Target, a dienelactone hydrolase domain-containing protein from Gammaproteobacteria: MKTIIITDIFGRTAALERLTAEISEDALILDPYDSEFMNFKNEEAAYAYFSENVGLGSYADKLKQVLLEQQGGVLLIGFSVGASAIWNISGDESITVVKKAICYYGSQIRSNVVCNPRFPIELVFPSMERHFSVDELIHQLSGKQNVSIRQVSYLHGFMNKLSLNYDFQGYGEEIMYLNSTQRRD
Starting binder, a nanobody: QVQLQESGGGLVQAGGSLRLSCAASGSISSISAMDWDRQAPGKQRELVATIFNNGSTQYADSVKGRFTISRDNAKNTVYLQMNSLKPEDTAVYYCNAFFDISLDYYISYWGQGTQVTVSS

Residues are numbered sequentially along each chain, so the nanobody numbers don't follow an antibody numbering scheme.

The nanobody sits on a surface of the target built from helical residues and a loop. The helical residues include Glu44, Tyr47, Ala48, Ser107, Gln108, Arg110 and Glu136. The loop runs from Ser127 to Ser133, with Arg130, His131 and Phe132 at its heart. The site therefore mixes two strong positive charges, some acids and several aromatic rings.

In the starting design, Asp35 in CDR1 and Asp37 in the framework both form salt bridges with Arg130. Asp100 and Asp104 in CDR3 do the same with Arg110. Phe52 in CDR2 covers His131 and Phe132, Ser56 and Asn54 reach Glu136, and Leu103 and Tyr105 in CDR3 lie against Tyr47.

Structures and outcomes alike are computed: a model judges predicted interfaces, and nothing here is a laboratory measurement. Each round compares a variant with the current lead, the best design so far.

## Round 1: Ala33 to Trp

Ala33 is in CDR1, where its small side chain makes only slight contact with the target's Arg130 and His131. The mutation puts the largest natural side chain in its place.

Predicted binding is sharply reduced, and the starting design remains the current lead. The model can't settle on a placement for this variant, so there are no new contacts to interpret. The likely problem is size: a Trp may simply need more room than this spot offers.

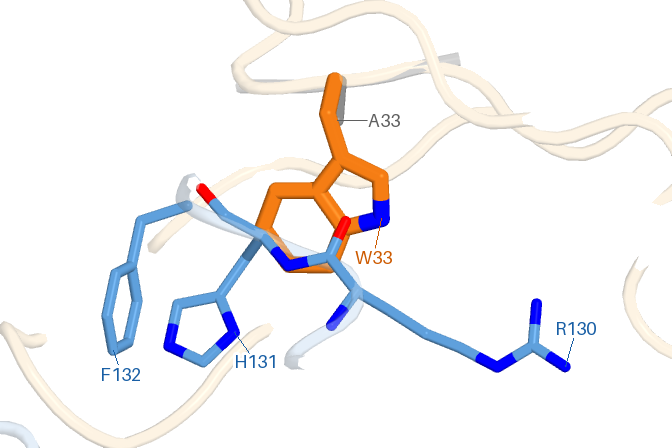
Ala33 to Trp, laid onto the earlier design's pose, near the target's Arg130, His131 and Phe132; old side chain gray, new one orange, target residues blue. In every panel, a dashed line is a polar contact in that particular model; the description keeps to bonds found in a majority of the models.

## Round 2: Phe98 to Val

Phe98 is in CDR3 and rests against the target's Arg130. Val is also hydrophobic, but much smaller and without a ring.

The mutation is predicted to be advantageous, and the variant becomes the current lead. Val98 stays against Arg130 and also reaches His131. A plausible reading is that the smaller side chain lets the loop settle more closely on this pair.

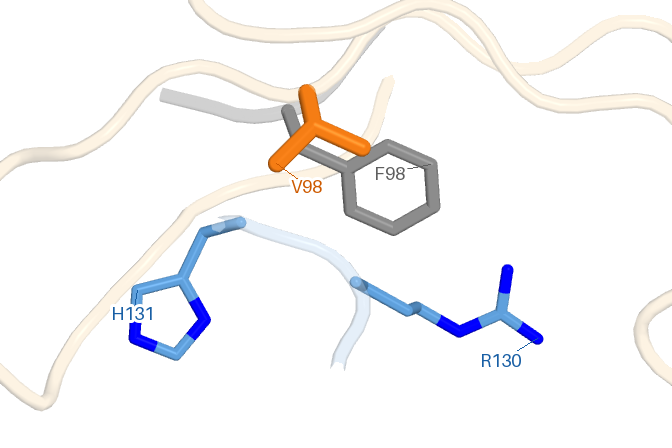
Phe98 to Val beside the target's Arg130 and His131.

## Round 3: Asp35 to Ala

Asp35, in CDR1, forms a salt bridge with the target's Arg130. Ala removes both the charge and most of the side chain.

Predicted binding is improved, so this mutation is carried forward too. Ala35 has only a faint contact with Arg130, but Asn96 in CDR3 now hydrogen-bonds to that arginine, and Asp104 packs against Ser107. Perhaps Asp35 was partly redundant, since Asp37 offers Arg130 a negative charge as well.

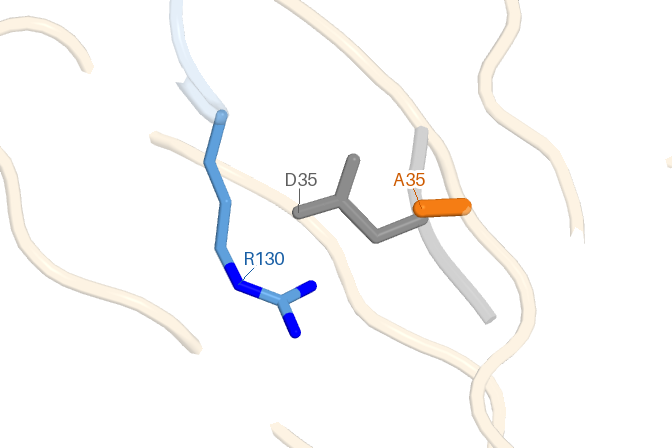
Asp35 to Ala beside the target's Arg130.

## Round 4: Phe52 to Leu, Leu103 to Arg, Tyr106 to Arg

Three mutations arrive together. Phe52 in CDR2 covers His131, Phe132 and Ser133. Leu103 in CDR3 packs against Tyr47, Phe50 and Gln108, and Tyr106, also in CDR3, lies on Arg130 and His131.

The combination is predicted to be badly damaging, and the current lead stays. The whole pose shifts. Leu52 keeps the neighbors of Phe52, but Arg103 is left with only Ser111. Arg106 hydrogen-bonds to Tyr47 and His131, yet sits close to Arg110, which carries the same charge. Elsewhere, Asn54 loses Glu136. Adding positive charge to a site that already holds two arginines is a likely handicap, though the round can't say which mutation matters most.

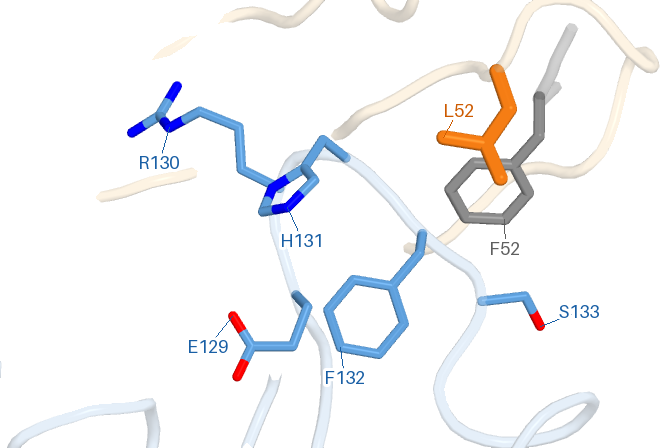
Phe52 to Leu, one of this round's mutations, near the target's Arg130, His131, Phe132 and Ser133.

## Round 5: Ser32 to Asn

Ser32 is in CDR1, at the edge of the contact with His131. Asn is somewhat larger and still polar.

Predicted binding is essentially unchanged, and the current lead is kept. Asn32 does gain a hydrogen bond to the backbone of His131. One possible reason it brings no benefit is that polar groups must give up water to make such a bond, which can cancel the gain.

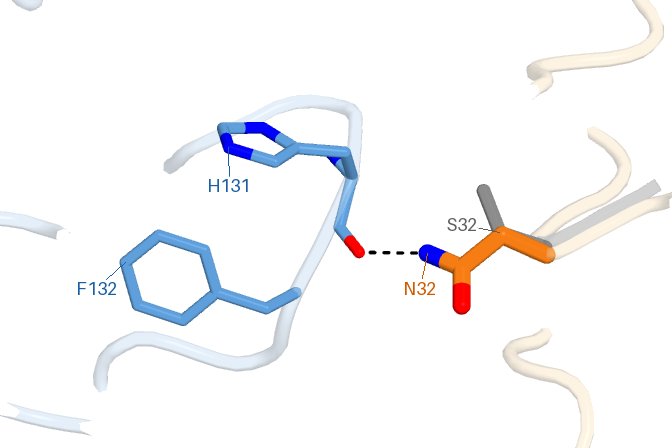
Ser32 to Asn near the target's His131 and Phe132.

## Round 6: Ser102 to Gly

Ser102 is in CDR3, with slight contact to Tyr47 and Ser51 on the target. Gly removes the side chain altogether and makes the loop more flexible.

The mutation is predicted to be tolerated, with no real change, so the lead stands. Gly102 lies loosely near Tyr47 and Gln108. Next to it, Ile101 now packs on Tyr47 and hydrogen-bonds to it through its own backbone, while Leu103 loses Gln108. These gains and losses may roughly cancel.

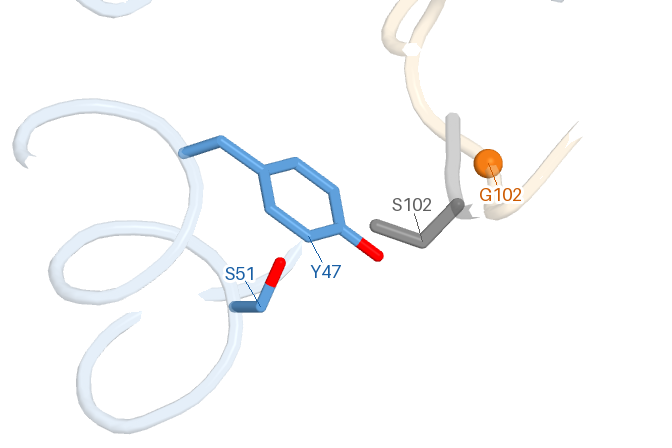
Ser102 to Gly near the target's Tyr47 and Ser51.

## Round 7: Phe52 to Tyr, Val98 to Met, Ser102 to Arg

Phe52 still covers His131, Phe132 and Ser133, Val98 touches Arg130 and His131, and Ser102 has its slight contact with Tyr47 and Ser51. All three change at once.

Predicted binding drops sharply, and the variant is set aside. Tyr52 keeps the packing of Phe52 and adds hydrogen bonds to the backbone of Glu129 and Phe132. Met98 holds Arg130 but loses His131, Arg102 makes only loose contacts, and Asn54 no longer reaches Glu136. These changes don't account for so large a fall, and nothing here separates the three mutations.

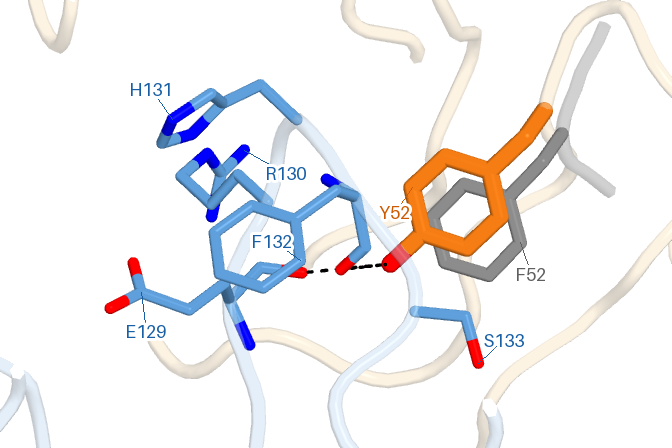
Phe52 to Tyr, one of this round's mutations, near the target's Glu129, His131, Phe132 and Ser133.

## Round 8: Asn54 to Tyr

Asn54, in CDR2, hydrogen-bonds to the target's Glu136. Tyr is far bulkier and aromatic, but keeps a polar group at its tip.

This one comes out about level with the current lead, which stays in place. Tyr54 gives up Glu136 and hydrogen-bonds to the backbone of Ser133 instead. Trading one polar contact for another is a reasonable explanation for the unchanged prediction.

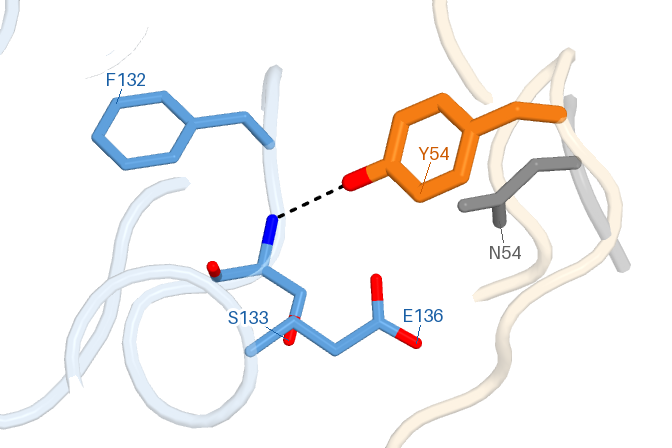
Asn54 to Tyr near the target's Phe132, Ser133 and Glu136.

## Round 9: Asn54 to Leu, Val98 to Gln, Asp100 to Met

Asn54 has its hydrogen bond to Glu136, Val98 its contacts with Arg130 and His131, and Asp100 in CDR3 its salt bridge with Arg110. The mutations swap polar for greasy at two positions and greasy for polar at the third.

Together they are predicted to be severely damaging, so the lead doesn't move. Leu54 and Met100 find no steady partner on the target. Gln98 keeps the contacts of Val98 and even adds a hydrogen bond to His131, but Leu103 loses Tyr47, Phe50 and Gln108. The loss of polar partners for Glu136 and Arg110 probably contributes, although the share of each mutation is unknown.

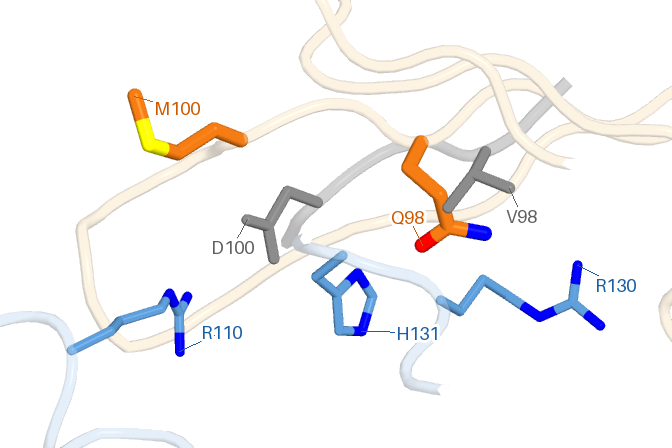
Val98 to Gln and Asp100 to Met near the target's Arg110, Arg130 and His131.

## Round 10: Asp104 to Gln, Tyr106 to Asn, Ser108 to Glu

All of these are in CDR3. Asp104 forms a salt bridge with Arg110, hydrogen-bonds to Gln108 and packs against Ser107. Tyr106 lies on Arg130 and His131, and Ser108 is only loosely near Arg130.

Predicted binding is strongly reduced, and the current lead holds. Gln104 ends up among different target residues, Ile9, Ser80 and Val81. Asn106 keeps His131 but loses Arg130, and Glu108 gains no firm contact. Gln has no charge to offer Arg110, which is a likely part of the trouble, but the mutations weren't tested apart.

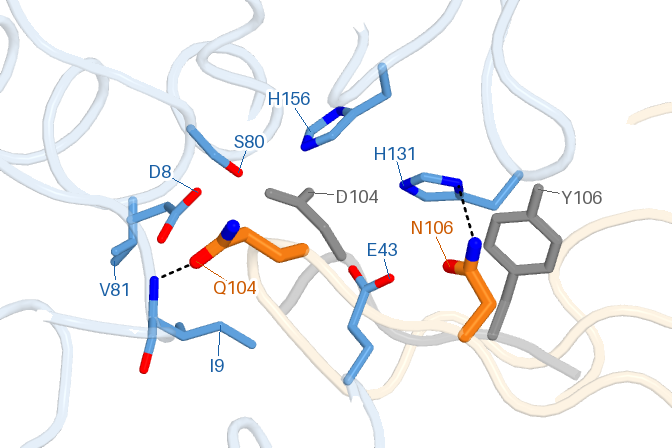
Asp104 to Gln and Tyr106 to Asn, with the target's Ile9, Ser80, Val81 and His131 among the residues drawn.

## Round 11: Ser32 to Asn, Phe52 to Val, Asp100 to Leu

Ser32 barely meets His131, Phe52 covers His131, Phe132 and Ser133, and Asp100 pairs with Arg110. The mutations make a small polar change, shrink an aromatic and replace an acid with a hydrophobic residue.

The combination is predicted to be advantageous and becomes the current lead. Asn32 has no steady contact, and Val52 touches only Phe132. Leu100 packs on His131, while Leu47 in the framework gains Arg130 and Leu155. Leu103 loses Tyr47 and Phe50. Because Ser32 to Asn alone changed nothing on the earlier lead, the benefit more likely involves the other two, perhaps through hydrophobic contact around the loop. Which of them matters stays open.

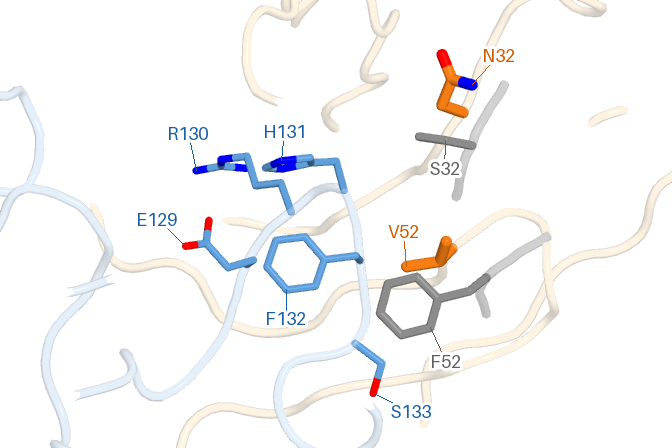
Phe52 to Val and Ser32 to Asn near the target's Arg130, His131, Phe132 and Ser133.

## Round 12: Ile107 to Pro

Ile107 is late in CDR3, loosely near Glu44 on the target. Pro is a rigid residue that limits the shapes a backbone can take.

Predicted binding is plainly reduced, and the lead is retained. Pro107 has the same loose contact with Glu44. Farther along the loop, Leu100 comes off His131 and Leu103 loses Arg110, though Ser102 and Tyr105 gain hydrogen bonds to Tyr47. The stiffer backbone may disturb the loop as a whole.

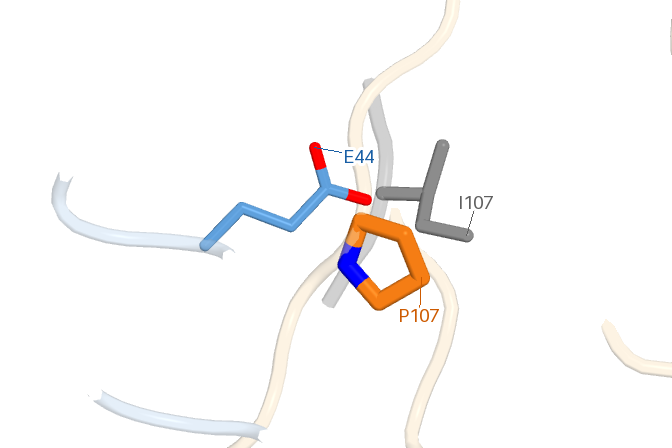
Ile107 to Pro near the target's Glu44.

## Round 13: Tyr106 to Arg

Tyr106 packs on Arg130 and His131. This mutation appeared in Round 4 with two others; here it is alone.

The model sees no meaningful difference, and the lead remains. Arg106 still packs on His131 but now sits near the like charge of Arg130. Thr50 gains a hydrogen bond to the backbone of Arg130, and Asn96 packs on the same residue. Those additions may offset the repulsion. On this lead, at least, the mutation isn't damaging by itself.

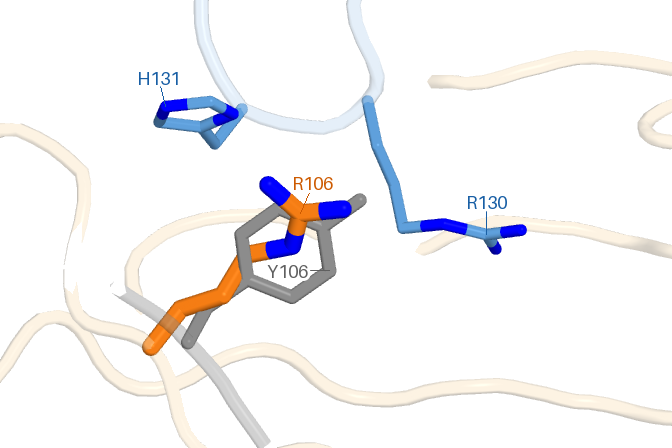
Tyr106 to Arg near the target's Arg130 and His131.

## Round 14: Tyr105 to Phe

Tyr105, in CDR3, packs against Glu44, Tyr47 and Ala48. Phe is the same ring without the hydroxyl.

Predicted binding is unchanged, so the lead is too. Phe105 stays on Tyr47 and Ala48 and lets go of Glu44. The hydroxyl seems to contribute little here.

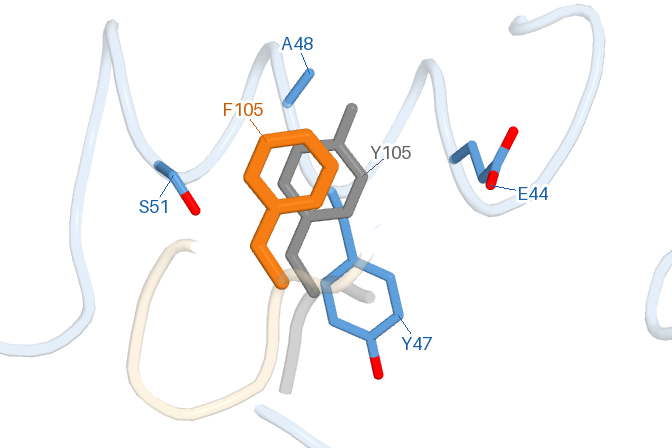
Tyr105 to Phe near the target's Glu44, Tyr47, Ala48 and Ser51.

## Round 15: Val52 to Ile

Val52, which came in with Round 11, packs on Phe132. Ile is slightly larger and just as hydrophobic.

The mutation is predicted to be tolerated, neither helping nor hurting, and Val52 stays. Ile52 touches His131 as well as Phe132. The two side chains are so alike that a small difference is no surprise.

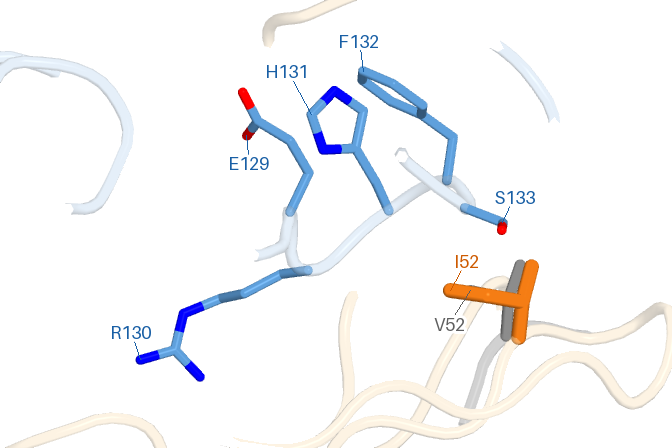
Val52 to Ile near the target's His131, Phe132 and Ser133.

## Round 16: Ser56 to Thr, Gln58 to Leu, Asn96 to Thr

Ser56 and Gln58 are in CDR2, Asn96 in CDR3. Ser56 hydrogen-bonds to Glu136. Gln58 packs on Met128 and Ser133 and hydrogen-bonds to the backbone of Glu129, Phe132 and Val134. Asn96 hydrogen-bonds to Arg130.

This set is predicted to be heavily damaging, and the current lead stays. Thr56 finds no steady partner, Leu58 only packs on Phe132 and Ser133, and Thr96 makes faint contact with Arg130. Val52 also loses Phe132. Leu can't hydrogen-bond through its side chain, so the lost bonds of Gln58 are a likely factor, but the round doesn't isolate them.

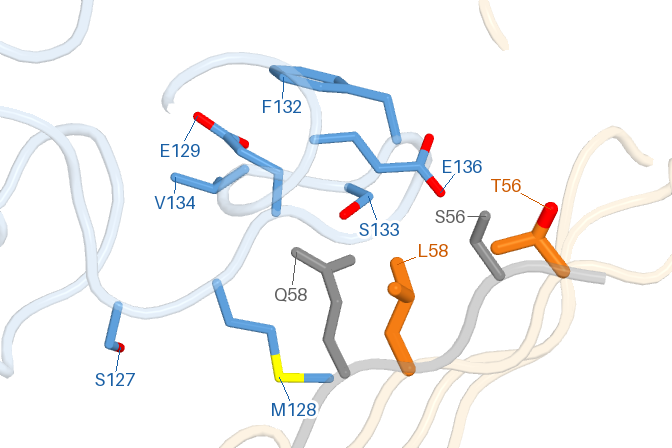
Gln58 to Leu and Ser56 to Thr near the target's Met128, Glu129, Phe132, Ser133 and Glu136.

## Round 17: Ile107 to Phe

Ile107 returns, still loosely near Glu44. Phe is larger and aromatic, without the backbone restriction of Pro.

Predicted binding holds level, and the lead isn't replaced. Phe107 has no steady contact with the target, and Leu47 loses Leu155. The side chain at this position appears to matter little, perhaps because it sits at the margin of the interface.

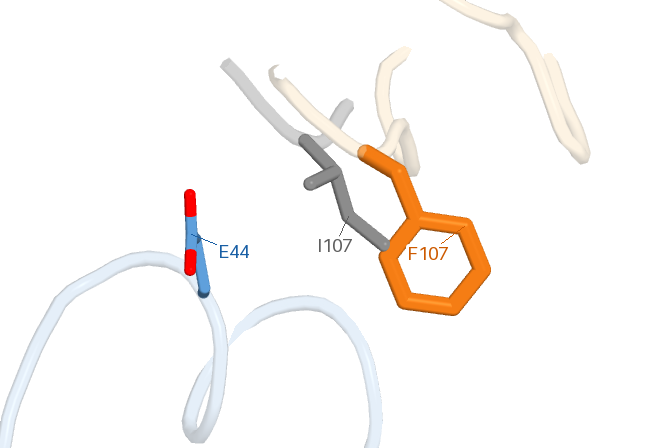
Ile107 to Phe near the target's Glu44.

## Round 18: Tyr105 to Arg

Tyr105 has its contacts with Glu44, Tyr47 and Ala48. Arg replaces the ring with a long, positively charged chain.

The change is predicted to be tolerated, with no clear effect, and Tyr105 is kept. Arg105 still packs on Tyr47 and Ala48, and it forms a salt bridge with Glu52. That new charge pairing may make up for the missing ring.

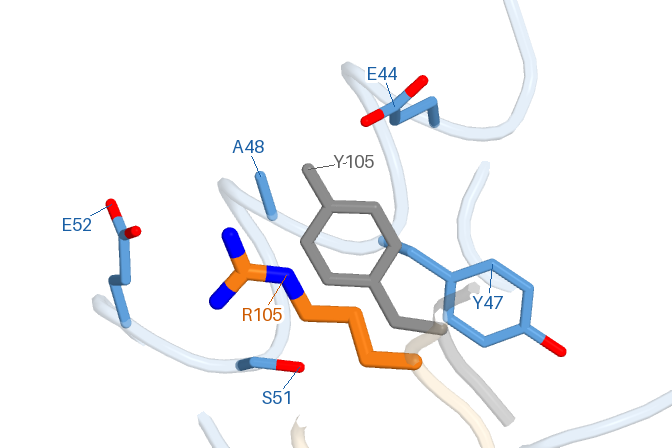
Tyr105 to Arg near the target's Glu44, Tyr47, Ala48 and Glu52.

## The final design

The best design overall is the lead set in Round 11. It carries Ser32 to Asn, Asp35 to Ala, Phe52 to Val, Phe98 to Val and Asp100 to Leu, and its predicted binding is far better than that of the starting nanobody.

Final binder: QVQLQESGGGLVQAGGSLRLSCAASGSISSINAMAWDRQAPGKQRELVATIVNNGSTQYADSVKGRFTISRDNAKNTVYLQMNSLKPEDTAVYYCNAVFLISLDYYISYWGQGTQVTVSS

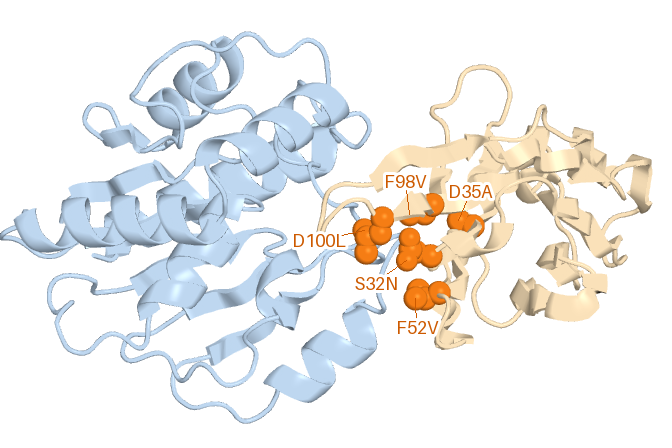
The whole final complex, target pale blue and binder pale orange, with the side chains that differ from the start as orange spheres.

## What this target wants from a binder

The predictions favor a binder that surrounds Arg130 with varied contacts. In the final model, Asp37 supplies the charge, Asn96 a hydrogen bond, and Leu47, Val98, Tyr106 and Trp110 the packing. A second acid at position 35 is unnecessary, and Ala there is predicted to be better. At position 98, Val is favored over Phe.

Arg110 wants an acid, and Asp104 provides it. Gln104 appeared only in a damaging combination, so the case for Asp is suggestive rather than proven. Position 100 is less clear: Leu came with an improvement and Met with a sharp loss, each alongside other mutations.

The loop from Met128 to Ser133 suits a compact hydrophobic residue at position 52, where Val and Ile are predicted to be equivalent. Beside it, polar side chains look worth keeping: Gln58 for the loop's backbone and Ser56 for Glu136. They were changed only together with Asn96, so their separate value is uncertain.

Around Tyr47, position 105 is forgiving, accepting Tyr, Phe or Arg. Leu103 is best left hydrophobic, with the caution that Arg103 was tried only in company. Positions 32, 54, 102 and 106 each tolerate at least one single change.

The clearest things to avoid are those seen in isolation: a bulky Trp at position 33 and a Pro at position 107. Beyond these, the predictions advise against stripping out several polar contacts at once.